# Side-chain preferences of a minibinder against phosphopantetheine adenylyltransferase

The target was phosphopantetheine adenylyltransferase, an enzyme of coenzyme A biosynthesis, from Candidatus Methanomethylicaceae. The binder was a helical minibinder of 64 residues.

Target sequence: MVFMPKARVAAVGGTFDNLHRGHEALLRSAFEVADRVIVGITSDEFARSQGKEGIQVMNQRIGQVKAFLIVNRLFERASIVVLEDPFGPLLSDPAIEVLVVSEGTLIRAEEANAIRLAKGMPALKIHVVPHVKSADGKPISSSRIRNGEIDAKGNLLGSS

Starting binder sequence: MKEWTKQAIEMVQSIEDPSARKKAIEKKKLIVKRAIRRLEKEGKKENIALIATLKEMLRELFKL

The site on the target was largely helical. It included the acidic pair E110 and E111, flanked by I107 and R108, and a mostly nonpolar stretch of A114, I115, L117 and A118 leading to K119 and G120. The loop residues P86 and F87, with nearby L91, offered a further hydrophobic surface.

All structures and binding changes described here were computational predictions, not experimental observations. Each round altered the best design so far, termed the baseline, and was judged against it.

## Helix 2 and its helix 3 neighbours

Round 1 introduced R38F into helix 2 of the binder. Taken on its own, the substitution appeared to favor binding in the prediction. R38 had rested against target P86 and F87 and formed a salt bridge with E111, but it also lay near the like charge of R108. F38 kept the loop contacts and added L91, suggesting that an aromatic ring suited this patch better than a charge. Binder R34 now lay near target R108, and the variant became the baseline.

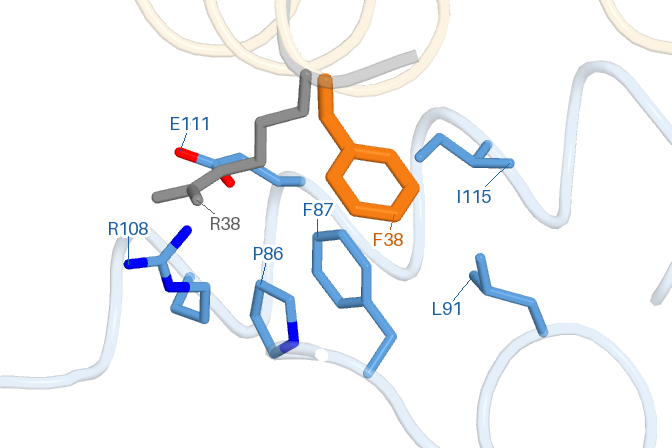
R38F near target P86, F87, L91, R108 and E111, with the old side chain gray, the new one orange and target residues blue. Dashes in these pictures mark polar contacts in a single prediction; the description keeps to bonds found in a majority of the models.

Round 2 combined changes in helices 2 and 3 as F38L/L50Y. The predicted interface was far worse than that of the baseline. F38 had met target P86, F87 and L91, and L50 had met A118 and K119, but the variant could not be placed reliably on the target. The loss could not be assigned to either substitution from this round, and neither was kept.

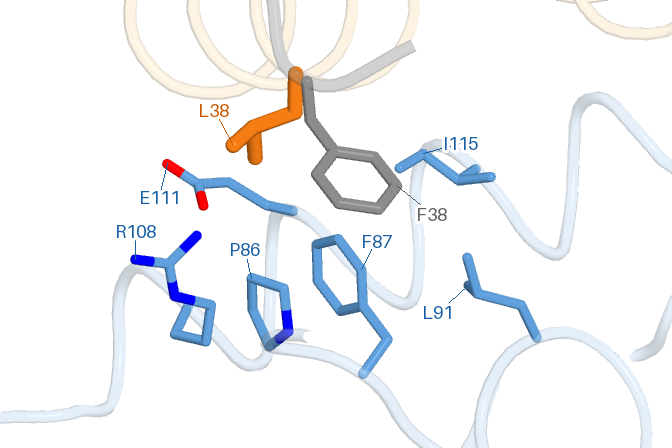
The F38L substitution with target P86, F87 and L91.

In round 3 the binder carried K27A/R34Q and was predicted to bind less readily. A27 lost the salt bridge to target E110 and made no stable contact. Q34 still touched E111 but gave up both its salt bridge there and the contact with I107. Removing two positive charges opposite an acidic pair probably explained the decline, although their shares were not separated. The baseline was retained.

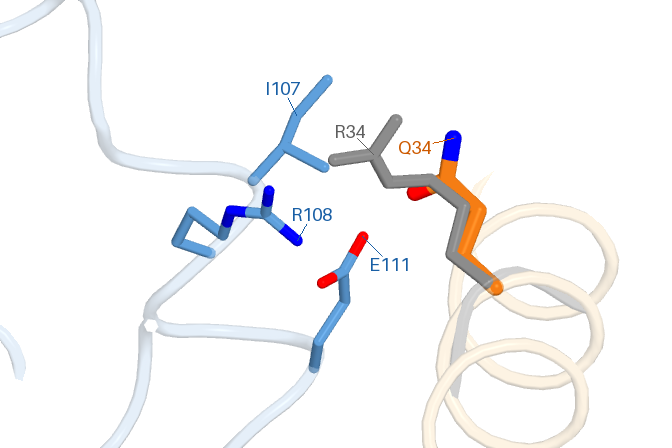
The R34Q substitution with target I107, R108 and E111.

Round 4 tested F38I, which in the model bound worse than the baseline and was set aside. Of the ring's target partners, isoleucine retained only F87, perhaps because its shorter, β-branched side chain could not span the patch. Elsewhere, binder L50 gained target I115 and binder M57 gained L117 and A118, while binder L54 lost A114. The added contacts evidently did not compensate.

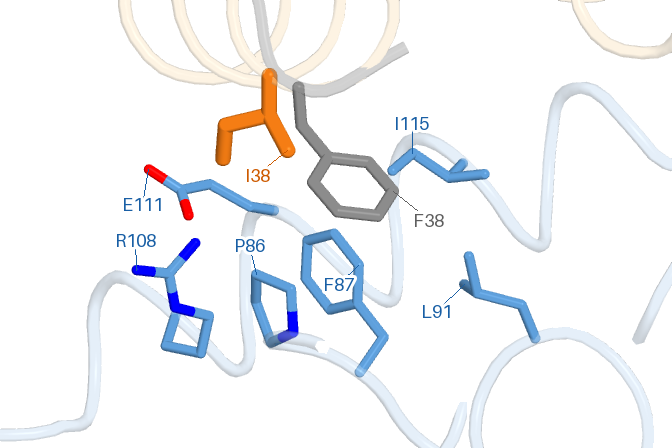
F38I beside target P86, F87 and L91.

The binder of round 5, carrying R34W, fell far short of the baseline in predicted binding. R34 had lain along target I107 and E111 while pairing its charge with the latter. No dependable bound arrangement emerged for the variant, so its contacts were unknown, but a bulky, neutral indole could not have supplied that salt bridge. Arginine stayed in place.

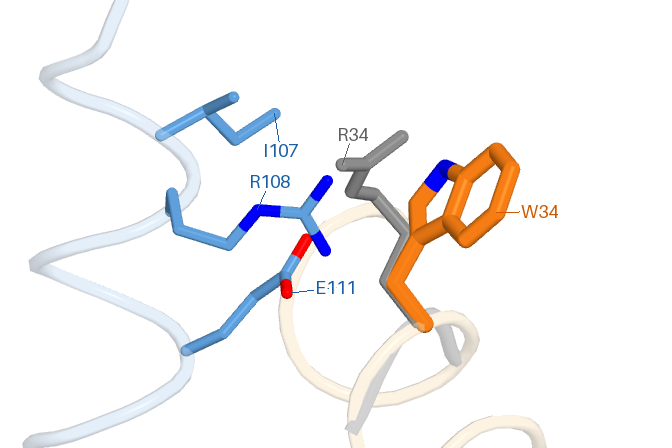
R34W laid onto the earlier design's pose, with target I107, R108 and E111.

Round 6 examined F38L alone, and the prediction indicated that it disfavored binding. Leucine touched target F87 and E111 but lost P86 and L91, while binder L50 gained I115. Like isoleucine, it seemed a poor replacement for the broad face of the ring and was not kept. The decline was milder than in round 2, implying that L50Y had added to the loss there.

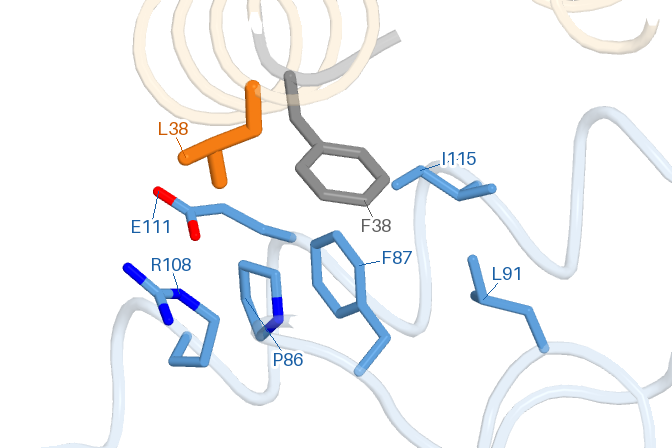
F38L among target P86, F87, L91 and E111.

With A35L in round 7, the computed interface was much poorer than the baseline's. The methyl group of A35 had sat directly against target I115, whereas the leucine variant had no well-defined position on the target. A plausible reading was that the helices approached too closely here to admit a larger side chain, even a hydrophobic one. Alanine was retained.

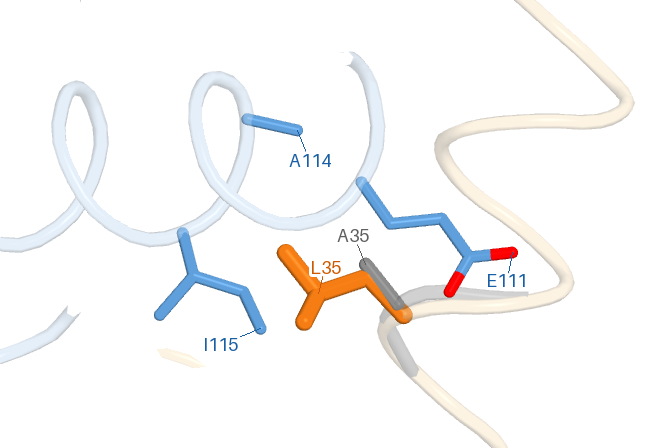
A35L laid onto the earlier design's pose, with target E111, A114 and I115.

Given R34I in round 8, the binder was expected to engage the target far less readily. Isoleucine might in principle have complemented target I107, but it lacked both the reach of arginine and a charge to pair with E111. The complex was too uncertain to confirm this explanation, and the substitution was dropped.

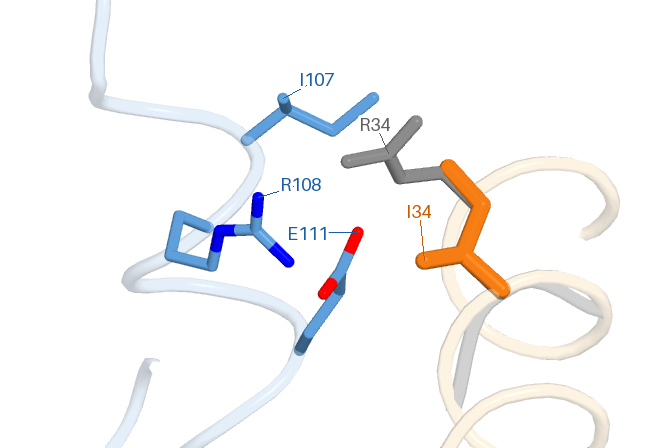
R34I laid onto the earlier design's pose, with target I107, R108 and E111.

Round 9 placed R34M at the same position. Relative to the baseline, its predicted binding was worse. Methionine, long and flexible, preserved the contacts with target I107 and E111 and removed the like charge near R108, but it formed no salt bridge. The pairing with E111 therefore seemed worth more than any repulsion from R108 cost, and R34 remained.

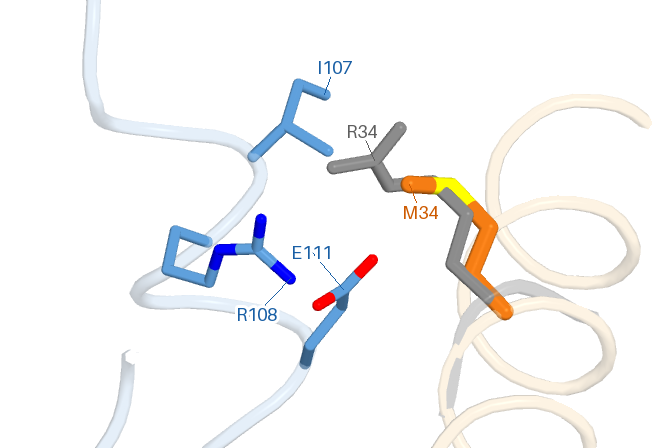
R34M beside target I107, R108 and E111.

In round 10, the binder carrying F38M underperformed the baseline by a wide margin in modelled binding and was discarded. No trustworthy set of contacts replaced those of the ring with target P86, F87 and L91. Together with the leucine and isoleucine variants, this suggested that hydrophobicity alone was insufficient and that the ring's flat, rigid shape mattered.

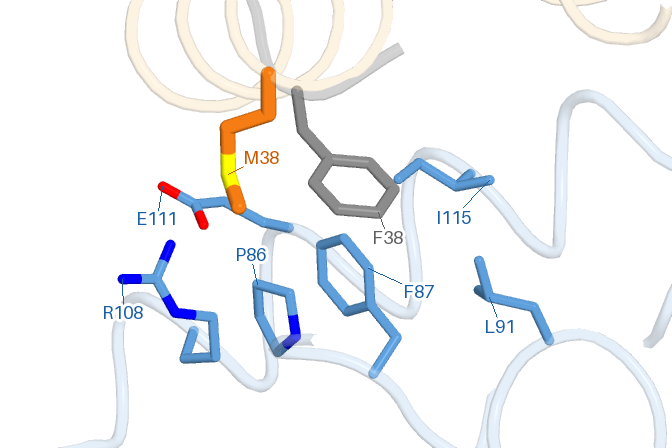
F38M with target P86, F87 and L91.

Round 11 altered helix 3 with L50I/L54N. Taken together, the substitutions appeared to weaken predicted binding. I50 met target A118 and K119 as leucine had. N54, however, only grazed A114, I115 and A118, where L54 had been seated against A114 and A118. A polar amide on this nonpolar surface was the likelier cause, though it was not isolated. Binder W4 also gained a contact with A118, but the pair was not carried forward.

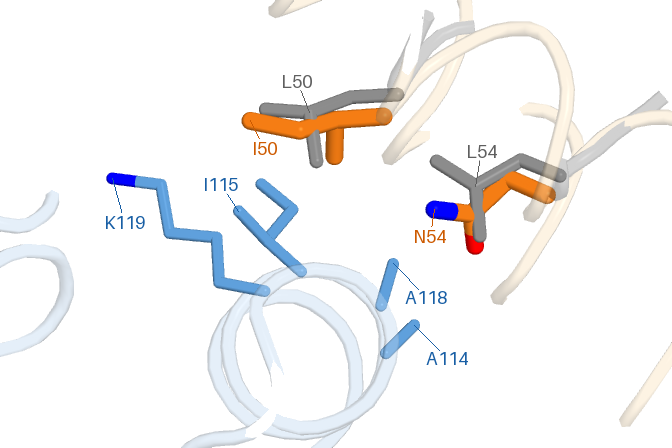
L50I/L54N opposite target A114, I115, A118 and K119.

For A35V in round 12, the modelled interface was far inferior to that of the baseline. In place of alanine's close fit against target I115, the prediction again gave no settled complex. Valine adds just two methyl groups, so the result strengthened the inference that position 35 had very little spare room. The baseline stood.

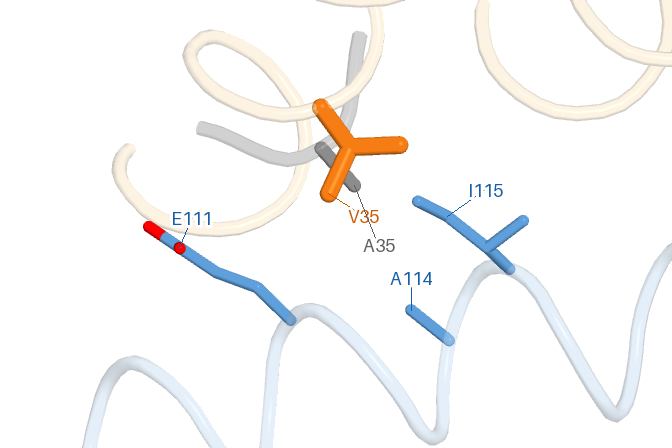
A35V facing target E111, A114 and I115.

## Positions around target E110 and L117

In round 13 the binder received W4V/I31V and was predicted to bind much more readily. In helix 1, W4 had leaned on target L117, whereas V4 only brushed L117 and G120. In helix 2, V31 kept E110 and E111 but lost I107. Meanwhile binder M57 gained contacts with target L117 and A118. Removing the large indole may have let helix 3 settle against the target, although this round could not divide the credit. Both substitutions entered the baseline alongside R38F.

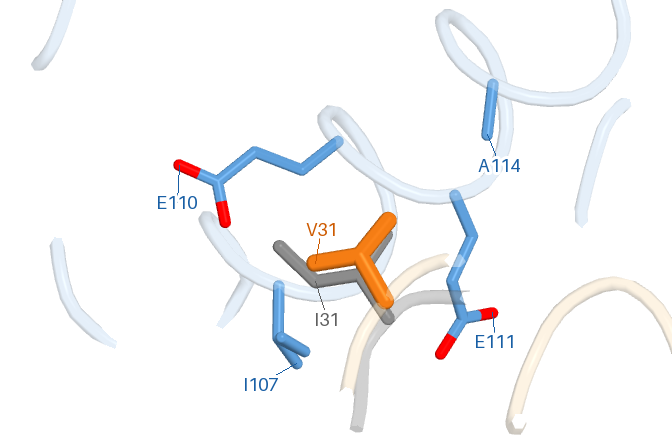
The I31V substitution with target I107, E110, E111 and A114.

Round 14 tested K27A/L50I, which was computed to bind worse than the new baseline. A27 again lost the salt bridge with target E110, while I50 preserved the contacts with A118 and K119, and binder L30 picked up I107. The missing charge pair was the more evident explanation, but neither substitution had been tested singly. Both were set aside.

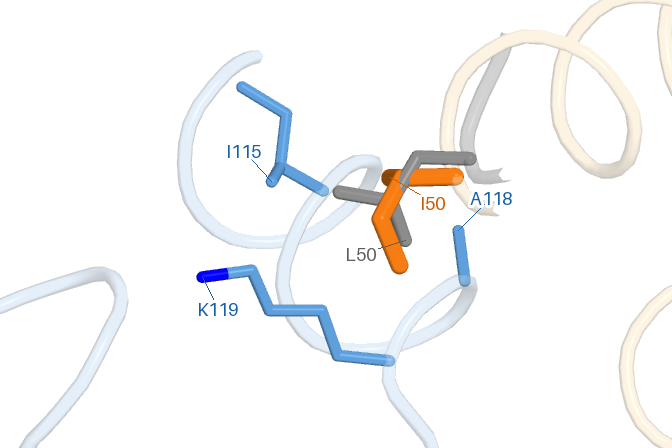
The L50I substitution with target I115, A118 and K119.

The round 15 binder, bearing V31H, lagged far behind the baseline in predicted binding. Valine had touched both target E110 and E111. Histidine touched only E110, and the salt bridge from binder K27 to E110 disappeared. The larger, polar ring probably disturbed the fit around the acidic pair, so that a change at one position cost a neighbour its interaction. Valine was kept.

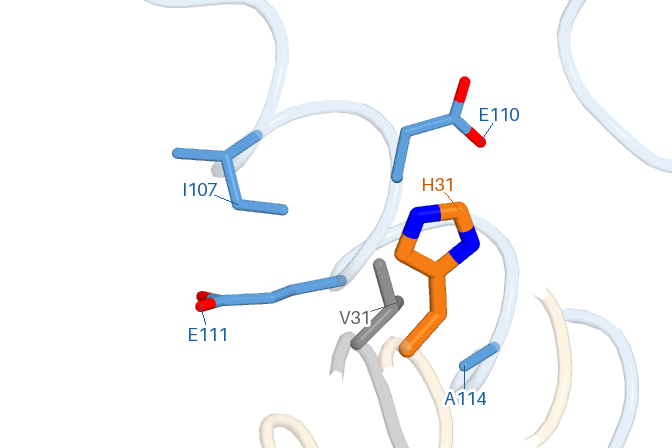
V31H near target I107, E110 and E111.

Round 16 made the substitution K27R, which by itself appeared to improve computed binding. Lysine and arginine each formed a salt bridge with target E110, so the contacts alone did not explain the gain. Arginine's longer reach and its capacity for paired hydrogen bonds with a carboxylate may have given a better geometry. K27R joined the baseline.

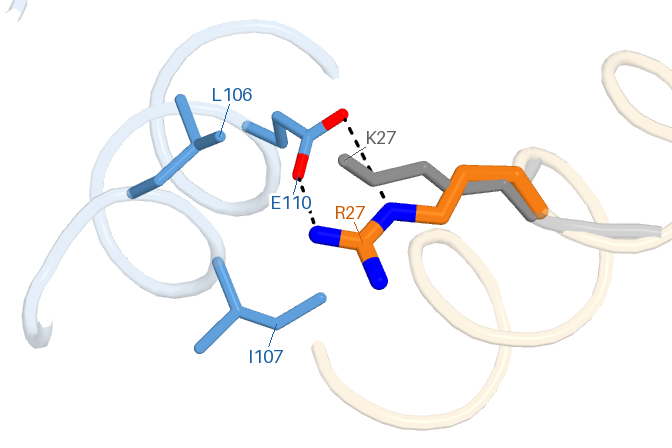
K27R with target L106, I107 and E110.

## The rim and centre of the interface

Round 17 introduced Q7M into helix 1, and the predicted interface was about equal to that of the baseline. Glutamine had made only glancing contact with target L117, whereas methionine lay firmly against it. The added nonpolar contact brought no evident benefit, perhaps because it lay at the rim, and Q7 was retained.

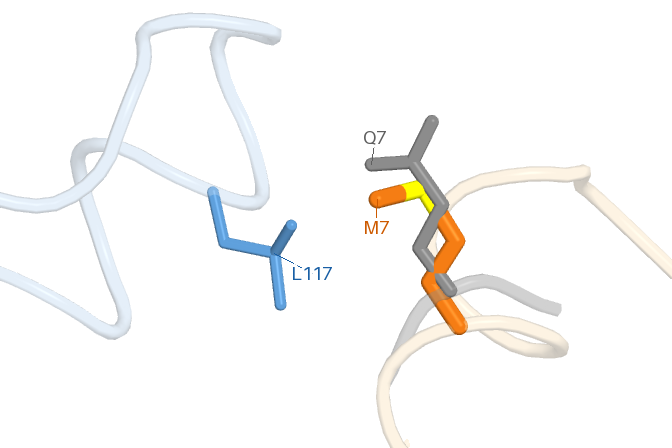
Q7M beside target L117.

With A35F in round 18, the binder was expected to bind far less readily. Alanine's contact with target I115 gave way to a complex that could not be modelled with confidence. Phenylalanine thus behaved like leucine and valine, consistent with crowding at the centre of the interface, and it was not adopted.

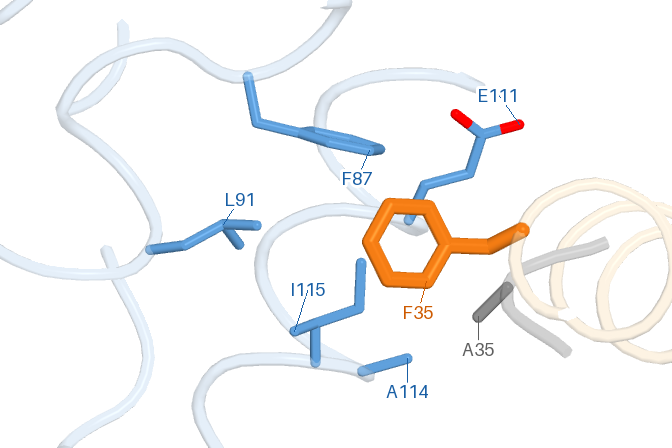
A35F among target F87, L91, E111, A114 and I115.

Round 19 restored the starting residue with V31I. Relative to the baseline, predicted binding was about the same. Isoleucine regained target I107 while keeping E110 and E111, to no clear advantage, so valine stayed. This near equivalence suggested that W4V had supplied most of the gain in round 13, with the caveat that the binder now also carried R27.

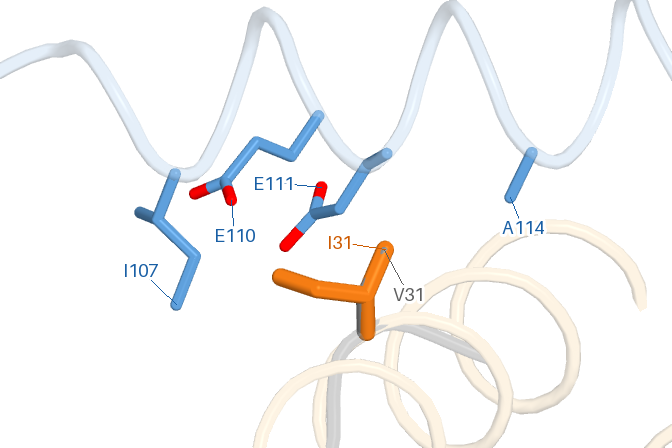
V31I with target I107, E110, E111 and A114.

## The interface as a whole

The best design of the series was the baseline set in round 16, which differed from the start by W4V/K27R/I31V/R38F. It was predicted to bind far better than the starting design, and its interface was modelled with confidence.

Final binder sequence: MKEVTKQAIEMVQSIEDPSARKKAIERKKLVVKRAIRFLEKEGKKENIALIATLKEMLRELFKL

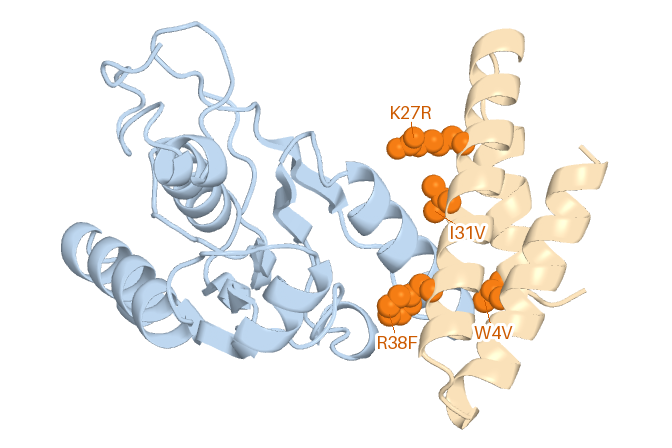
The final complex, with the target pale blue, the binder pale orange and the side chains that differ from the start as orange spheres.

The predictions favored an interface carried mainly by helix 2 of the binder. Arginines at positions 27 and 34 paired with target E110 and E111, respectively, and every variant that removed either charge ranked lower, although the charge at 27 was only removed alongside another change. Between them, position 31 accepted valine or isoleucine but fared badly with histidine. Position 35 favored alanine against target I115, with valine, leucine and phenylalanine all heavily penalized. At position 38, facing target P86 and F87, phenylalanine was preferred to arginine, leucine, isoleucine and methionine.

Around this core, binder L39 met target I115, while L50, T53, L54 and M57 of helix 3 covered the surface from A114 to K119. Paired substitutions suggested keeping position 54 nonpolar, avoiding tyrosine at 50, and preferring a small residue such as valine to tryptophan at position 4. Extra contact from methionine at position 7 made little difference. Overall, the predictions favored positive charge opposite the acidic pair, an aromatic ring against the loop and nonpolar side chains along the target helix, and they disfavored added bulk at position 35, opposite I115.